# Reading a nanobody interface on a DUF1488 protein

An aspartate on a strand of the target, a DUF1488 domain-containing protein from Methylobacteriaceae, meets three side chains of the starting nanobody at once: a tyrosine and two arginines. Nearby, a target helix presents hydrophobic side chains flanked by lysines.

Target sequence: MSETIQDDFARYTFTVYPPPVPGLPWLSVCIGPDGYVLDSEAFATQAEAMTVTQKAQEVLLASIVRKCRRPADALMH

Starting nanobody: QVQLVESGGGLVQAEGSLRLSCLVSGDVSIYLYMGWYRQAPGKQREFVARIFSDGFERYADSVRGRFTISKDNSKKTLYLQMGSLQPEDTAVYYCRLISHHVYWGQGTQVTVSS

Folding the sequences together gives this model.
Amino acid sequence: MSETIQDDFARYTFTVYPPPVPGLPWLSVCIGPDGYVLDSEAFATQAEAMTVTQKAQEVLLASIVRKCRRPADALMH
Amino acid sequence: QVQLVESGGGLVQAEGSLRLSCLVSGDVSIYLYMGWYRQAPGKQREFVARIFSDGFERYADSVRGRFTISKDNSKKTLYLQMGSLQPEDTAVYYCRLISHHVYWGQGTQVTVSS
């Protein structure tokens, strides 16, 4: 993964919070490059929260890769 | 500058169908997902459906089996096909895009009569 792709991806923060007390949901939070919350979503289980959060990360990474060109394919061979 | 414009709302009889559209204008080079939300008078805005940029779909329980979300990337358009409409589906429907910012449309009114 190129430094440009890693830098762009690292500007997003994905965090899964456990319930503060039993009976409350797990919370998935995504924070964007400007420090604002892009989305948050509540889940009944840790497994659901982790799965959806991982999906969001994979989708973001794929979007960044589509935007960026791989420099190694250009002039260096 | 990104703008979302909803269309396709209107008045329909119960058990009828409508298709909502959301046209995305401007440069959206990175995005996670798009979705539909709705707000009935005096109620909180609620999630309806979401589609991730890779095509994965999620639905609220209240609409599962009746509504279908889809997108056409070449037309920069998000769709919501609504079937088996009931009076409780009456609301303003909003398009939402999650990118490095959150974007909302201005909404389109859907009214379902008995």

However plausible they look, all structures and binding effects here are computed, not measured. Each step mutates the template, meaning the best design so far. Mutations are always in the binder, and numbering runs sequentially along each chain.

## Step 1: Y to T at position 31

Y31, in CDR1, hydrogen-bonds through its backbone to target S63. Threonine here is predicted to be harmless, and the template stays. The bond survives, probably because it needs no particular side chain.

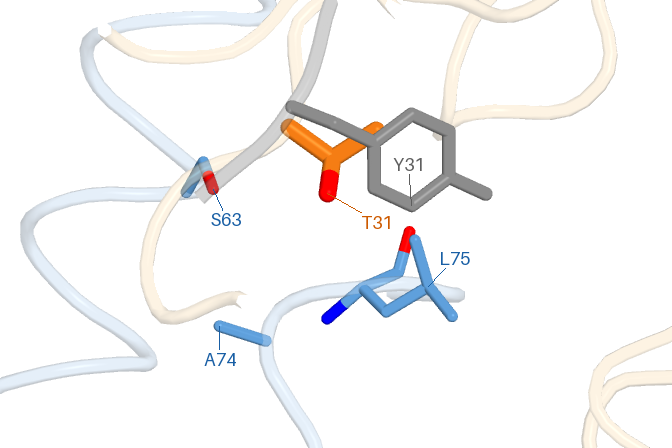
Y to T at position 31 near target S63, with the old side chain gray, the new one orange and target residues blue. The close-ups each come from a single predicted structure, whose polar contacts are dashed; some don't hold up in repeat predictions, and the text doesn't count them.

## Step 2: I to L at position 30, Y to A at 33, S to I at 99

In CDR1, I30 rests against target I64 and K67, while Y33 hydrogen-bonds to target D39. S99, in CDR3, grazes target Y12 and L38. Predicted affinity is far lower, and no reliable binding geometry emerges. Removing the tyrosine's ring and hydroxyl could be responsible, but the three effects cannot be separated.

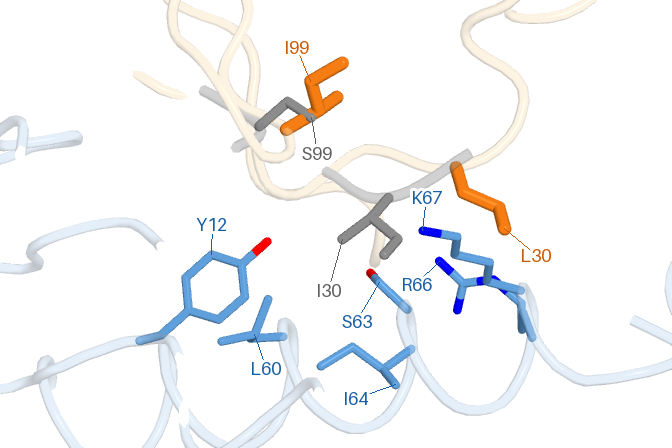
I to L at position 30 and S to I at 99, with target Y12, I64 and K67.

## Step 3: I to N at position 30, Y to I at 31

I30 lies on target I64 and K67, beside the backbone bond from Y31 to target S63. The pair brings a large predicted loss, leaving the binder's placement uncertain. Polar asparagine may suit that greasy patch poorly.

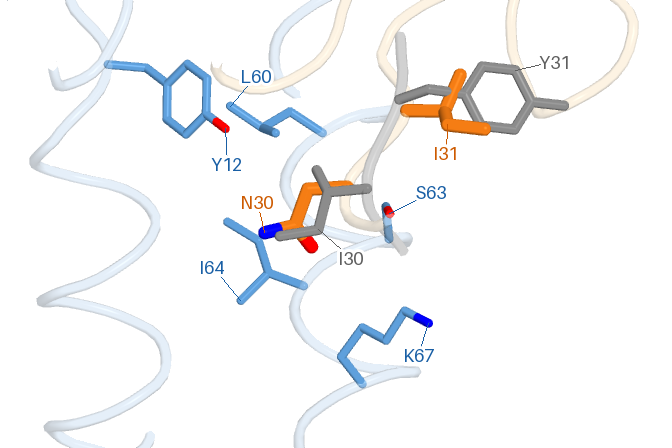
I to N at position 30 and Y to I at 31, with target S63, I64 and K67.

## Step 4: S to I at position 29, I to N at 30

S29 and I30 both touch target K67, and I30 also reaches target I64. This variant is expected to be a much weaker binder. It too lacks a dependable pose, and suspicion falls on N30, shared with the previous step.

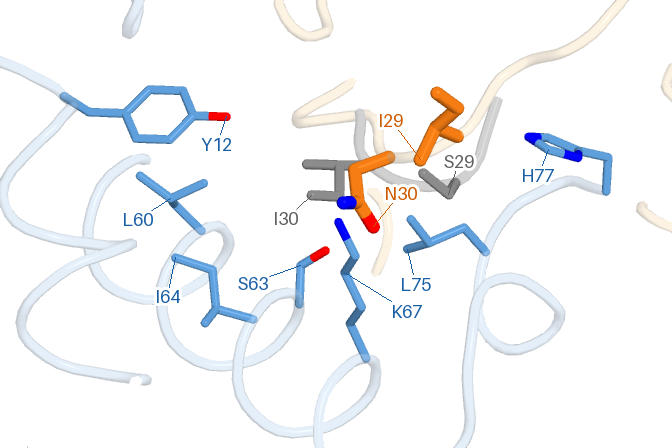
S to I at position 29 and I to N at 30, with target I64 and K67.

## Step 5: Y to I at position 31

Y31, with its backbone bond to target S63, now becomes isoleucine on its own. Predicted affinity is essentially unchanged, as is the bond, and the template stays. This further implicates N30 in step 3.

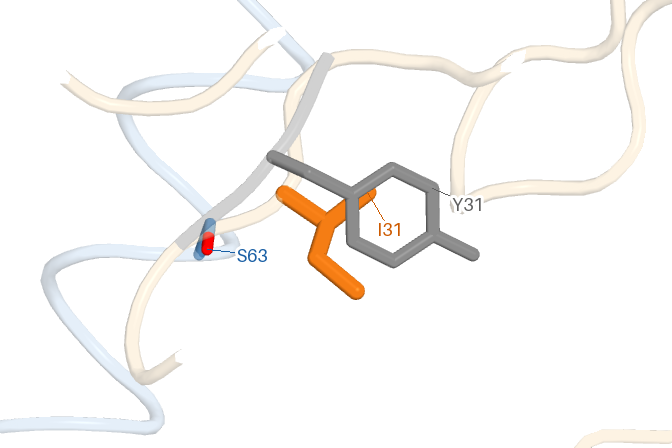
Y to I at position 31 beside target S63.

## Step 6: I to W at position 30, S to W at 99, H to F at 100

I30 contacts target I64 and K67, S99 brushes target Y12 and L38, and H100 leans on target P33. The combination is predicted to be harmful. No trustworthy pose results; the large rings may crowd the interface, though none can be singled out.

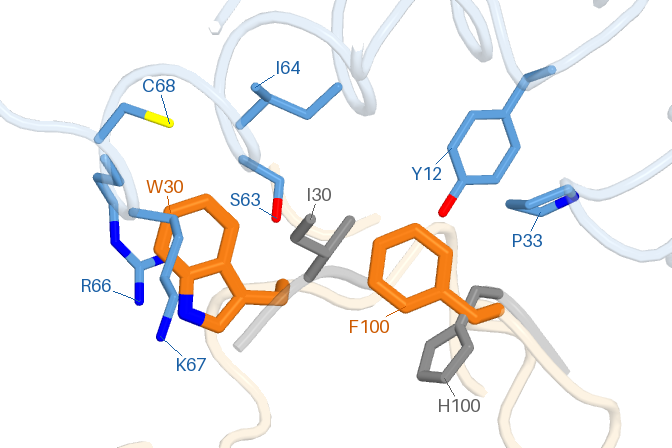
I to W at position 30 and H to F at 100, overlaid on the template's pose near target P33, I64 and K67.

## Step 7: S to G at position 53, H to R at 100

S53, in CDR2, only skims target V59, and H100 sits against target P33. The variant is predicted to bind more tightly and becomes the template.

R100 forms a salt bridge with target D8 and a hydrogen bond with target Y12, despite the like charge of target K67 nearby. G53 still skims V59. Binder Y31 picks up target M76, and binder L32 trades target F14 for A56 and V59. Arginine's reach and charge offer a likely explanation, although glycine's flexibility may contribute.

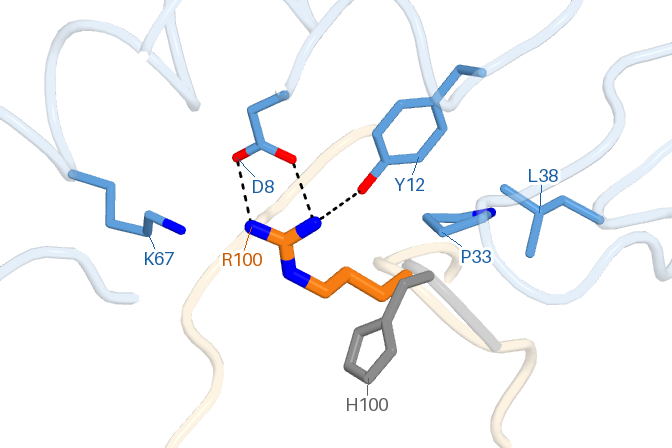
H to R at position 100, with target D8, Y12, P33 and K67.

## Step 8: Y to I at position 31

In this template, Y31 touches target M76 as well as bonding to target S63. Predicted affinity is lower with isoleucine. I31 keeps the backbone bond but meets target L75 instead of M76. The ring apparently now has a contact worth keeping, which it lacks in steps 1 and 5.

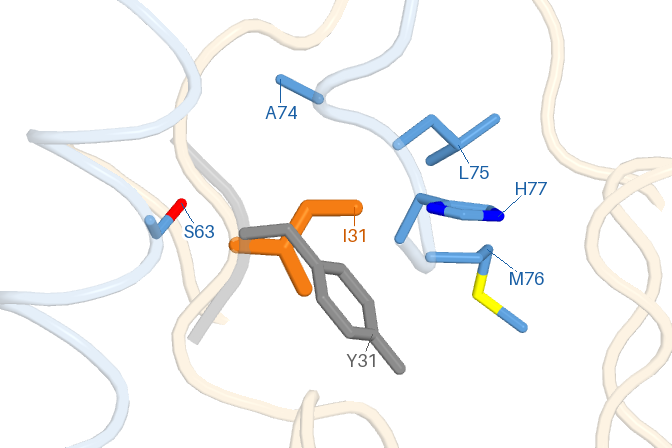
Y to I at position 31, with target S63, L75 and M76.

## Step 9: I to N at position 30, F to Y at 56

I30 nestles among target S63, I64 and K67, while F56, in CDR2, lies along target K55. The result is predicted to bind far more weakly, with no settled placement. Asparagine at 30 is again the likelier cause.

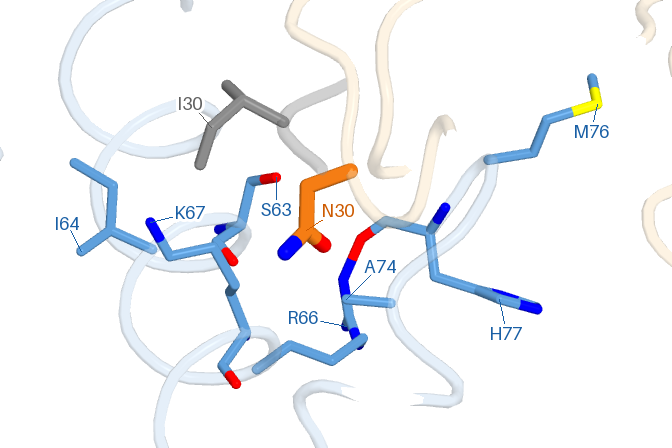
I to N at position 30, overlaid on the template's pose near target S63, I64 and K67.

## Step 10: Y to I at position 31, L to I at 32, F to Y at 56

Y31 contacts target S63 and M76, L32 covers target A56, V59 and L60, and F56 meets target K55. Together the mutations give a predicted gain, and all three are carried forward.

I31 keeps the backbone bond, I32 retains A56 and L60, and Y56 stays on K55. Binder R100 adds target P33, while positions 31 and 73 lose target M76. These contacts do not readily explain the gain. Since I31 alone is predicted to be harmful in this template, its companions presumably compensate.

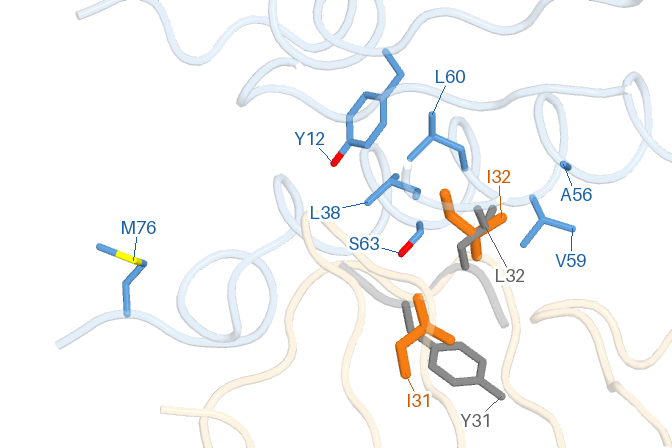
Y to I at position 31 and L to I at 32, with target A56, V59, L60 and S63.

## Step 11: F to Y at position 52, Y to W at 56

In CDR2, F52 presses on target K55, A56 and V59, and Y56 also touches K55. The pair is predicted to be helpful and joins the template. Y52 contacts target K55 and V59, while W56 spans target V52 and K55. The broader indole may cover the helix better, though neither mutation is tested alone.

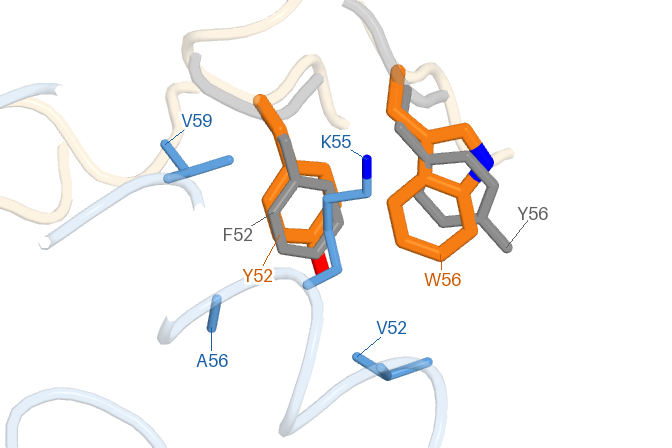
F to Y at position 52 and Y to W at 56, with target V52, K55, A56 and V59.

## Step 12: I to N at position 30

I30, still against target S63, I64 and K67, is the only residue changed. A predicted loss follows. N30 touches target L60 and makes a backbone bond to S63, but leaves I64 and K67. Binder S29 also loses K67, and the hydrogen bonds from I31 and R100 disappear. Isoleucine seems to anchor the loop through hydrophobic packing that an amide cannot supply.

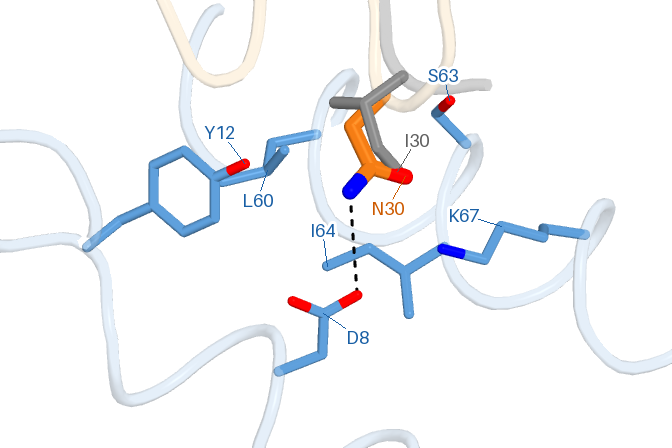
I to N at position 30, with target L60, S63, I64 and K67.

## Step 13: I to L at position 32, D to S at 54

I32 sits on target A56 and L60. D54, in CDR2, touches target V59 and forms a salt bridge with target K55. Predicted affinity is much lower. L32 regains V59, but S54 hardly reaches the target, and binder I30, Y52 and R100 each lose a contact. The missing charge pair is the likeliest cause, since earlier templates accommodate leucine at 32.

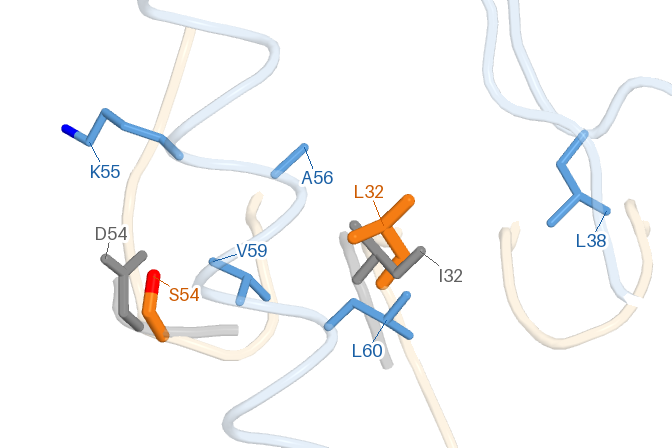
I to L at position 32 and D to S at 54, with target K55, A56, V59 and L60.

## Step 14: V to D at position 102

V102, in CDR3, rests on target L38. The aspartate variant is expected to be a stronger binder and becomes the template. D102 scarcely touches L38, and binder I98 gains contact with target D39. Meanwhile, binder R50 loses its salt bridge to D39, and binder R96 its bond to the L38 backbone. The contacts leave this gain unexplained.

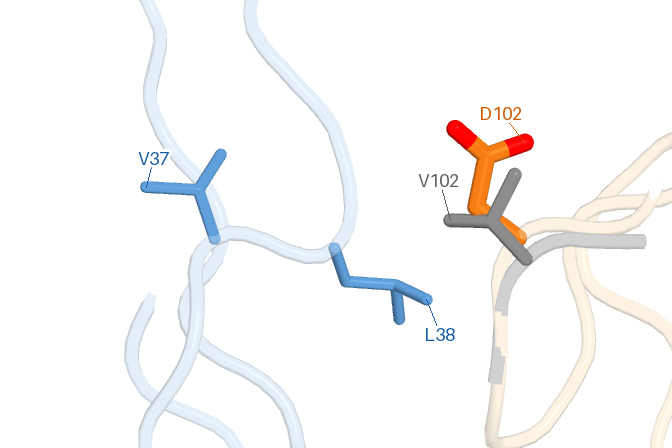
V to D at position 102 beside target V37 and L38.

## Step 15: S to L at position 29

S29 lies against target K67. Leucine makes no appreciable difference to predicted affinity, so serine stays. L29 keeps that contact, while binder R100 exchanges its bond to target Y12 for contact with target P33. Extra hydrophobic bulk appears to add little here.

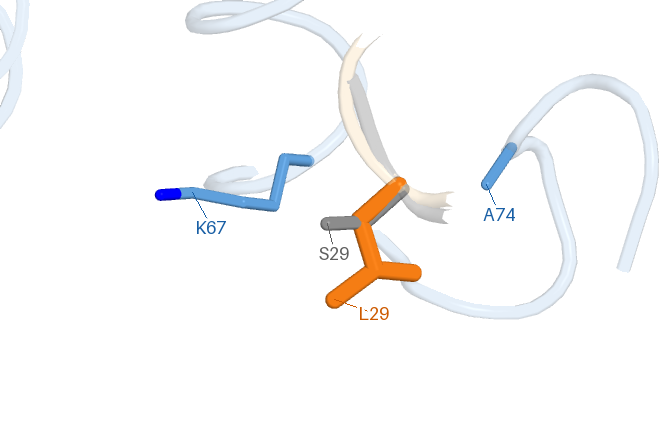
S to L at position 29, with target K67 and A74.

## Step 16: Y to N at position 33, R to V at 50, D to N at 102

Y33 hydrogen-bonds to target D39, R50 pairs with target E41, and D102 grazes target L38. The predicted loss is large, and the binder cannot be placed with confidence. Shortening two partners of the acidic strand, and removing the charge of one, is a plausible cause, though N102 may also matter.

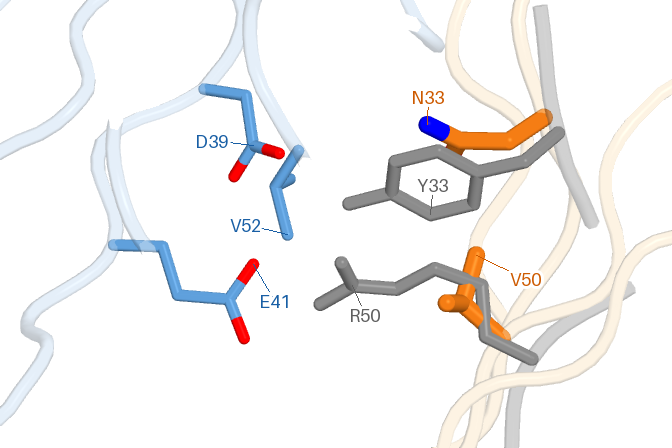
Y to N at position 33 and R to V at 50, with target D39, E41 and V52.

## What this target wants

The best design is the template from step 14, predicted to bind far more tightly than the start. It carries I31, I32, Y52, G53, W56, R100 and D102.

Final nanobody: QVQLVESGGGLVQAEGSLRLSCLVSGDVSIIIYMGWYRQAPGKQREFVARIYGDGWERYADSVRGRFTISKDNSKKTLYLQMGSLQPEDTAVYYCRLISRHDYWGQGTQVTVSS

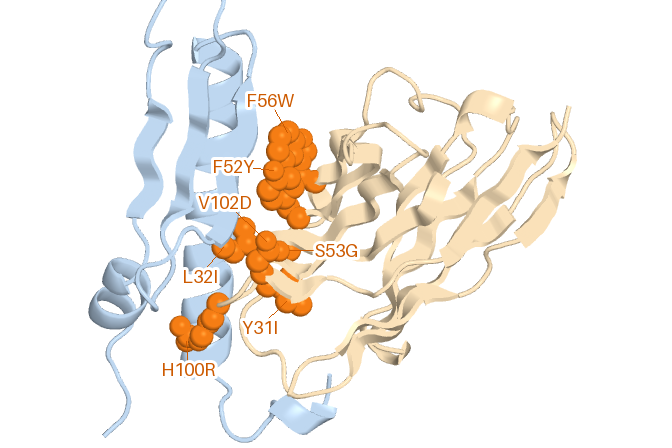
The final complex, with the target pale blue, the binder pale orange and side chains that differ from the start as orange spheres.

Along the target helix, the predictions favor aliphatic side chains at binder positions 30 and 32, aromatics at 52 and 56, and aspartate at 54 opposite target K55. Position 31 bonds through its backbone, and its preferred side chain depends on context.

Facing target D39 and E41, the favored design keeps Y33, R50, R58 and R96, although the last two are never varied. In CDR3, the predictions favor arginine at 100, reaching target D8 and Y12, and aspartate at 102 for unclear reasons.

They argue most consistently against asparagine at 30. On the evidence of combined mutations only, they also discourage removing the charge at 54, shrinking Y33 or R50, and loading positions 30, 99 and 100 with large rings.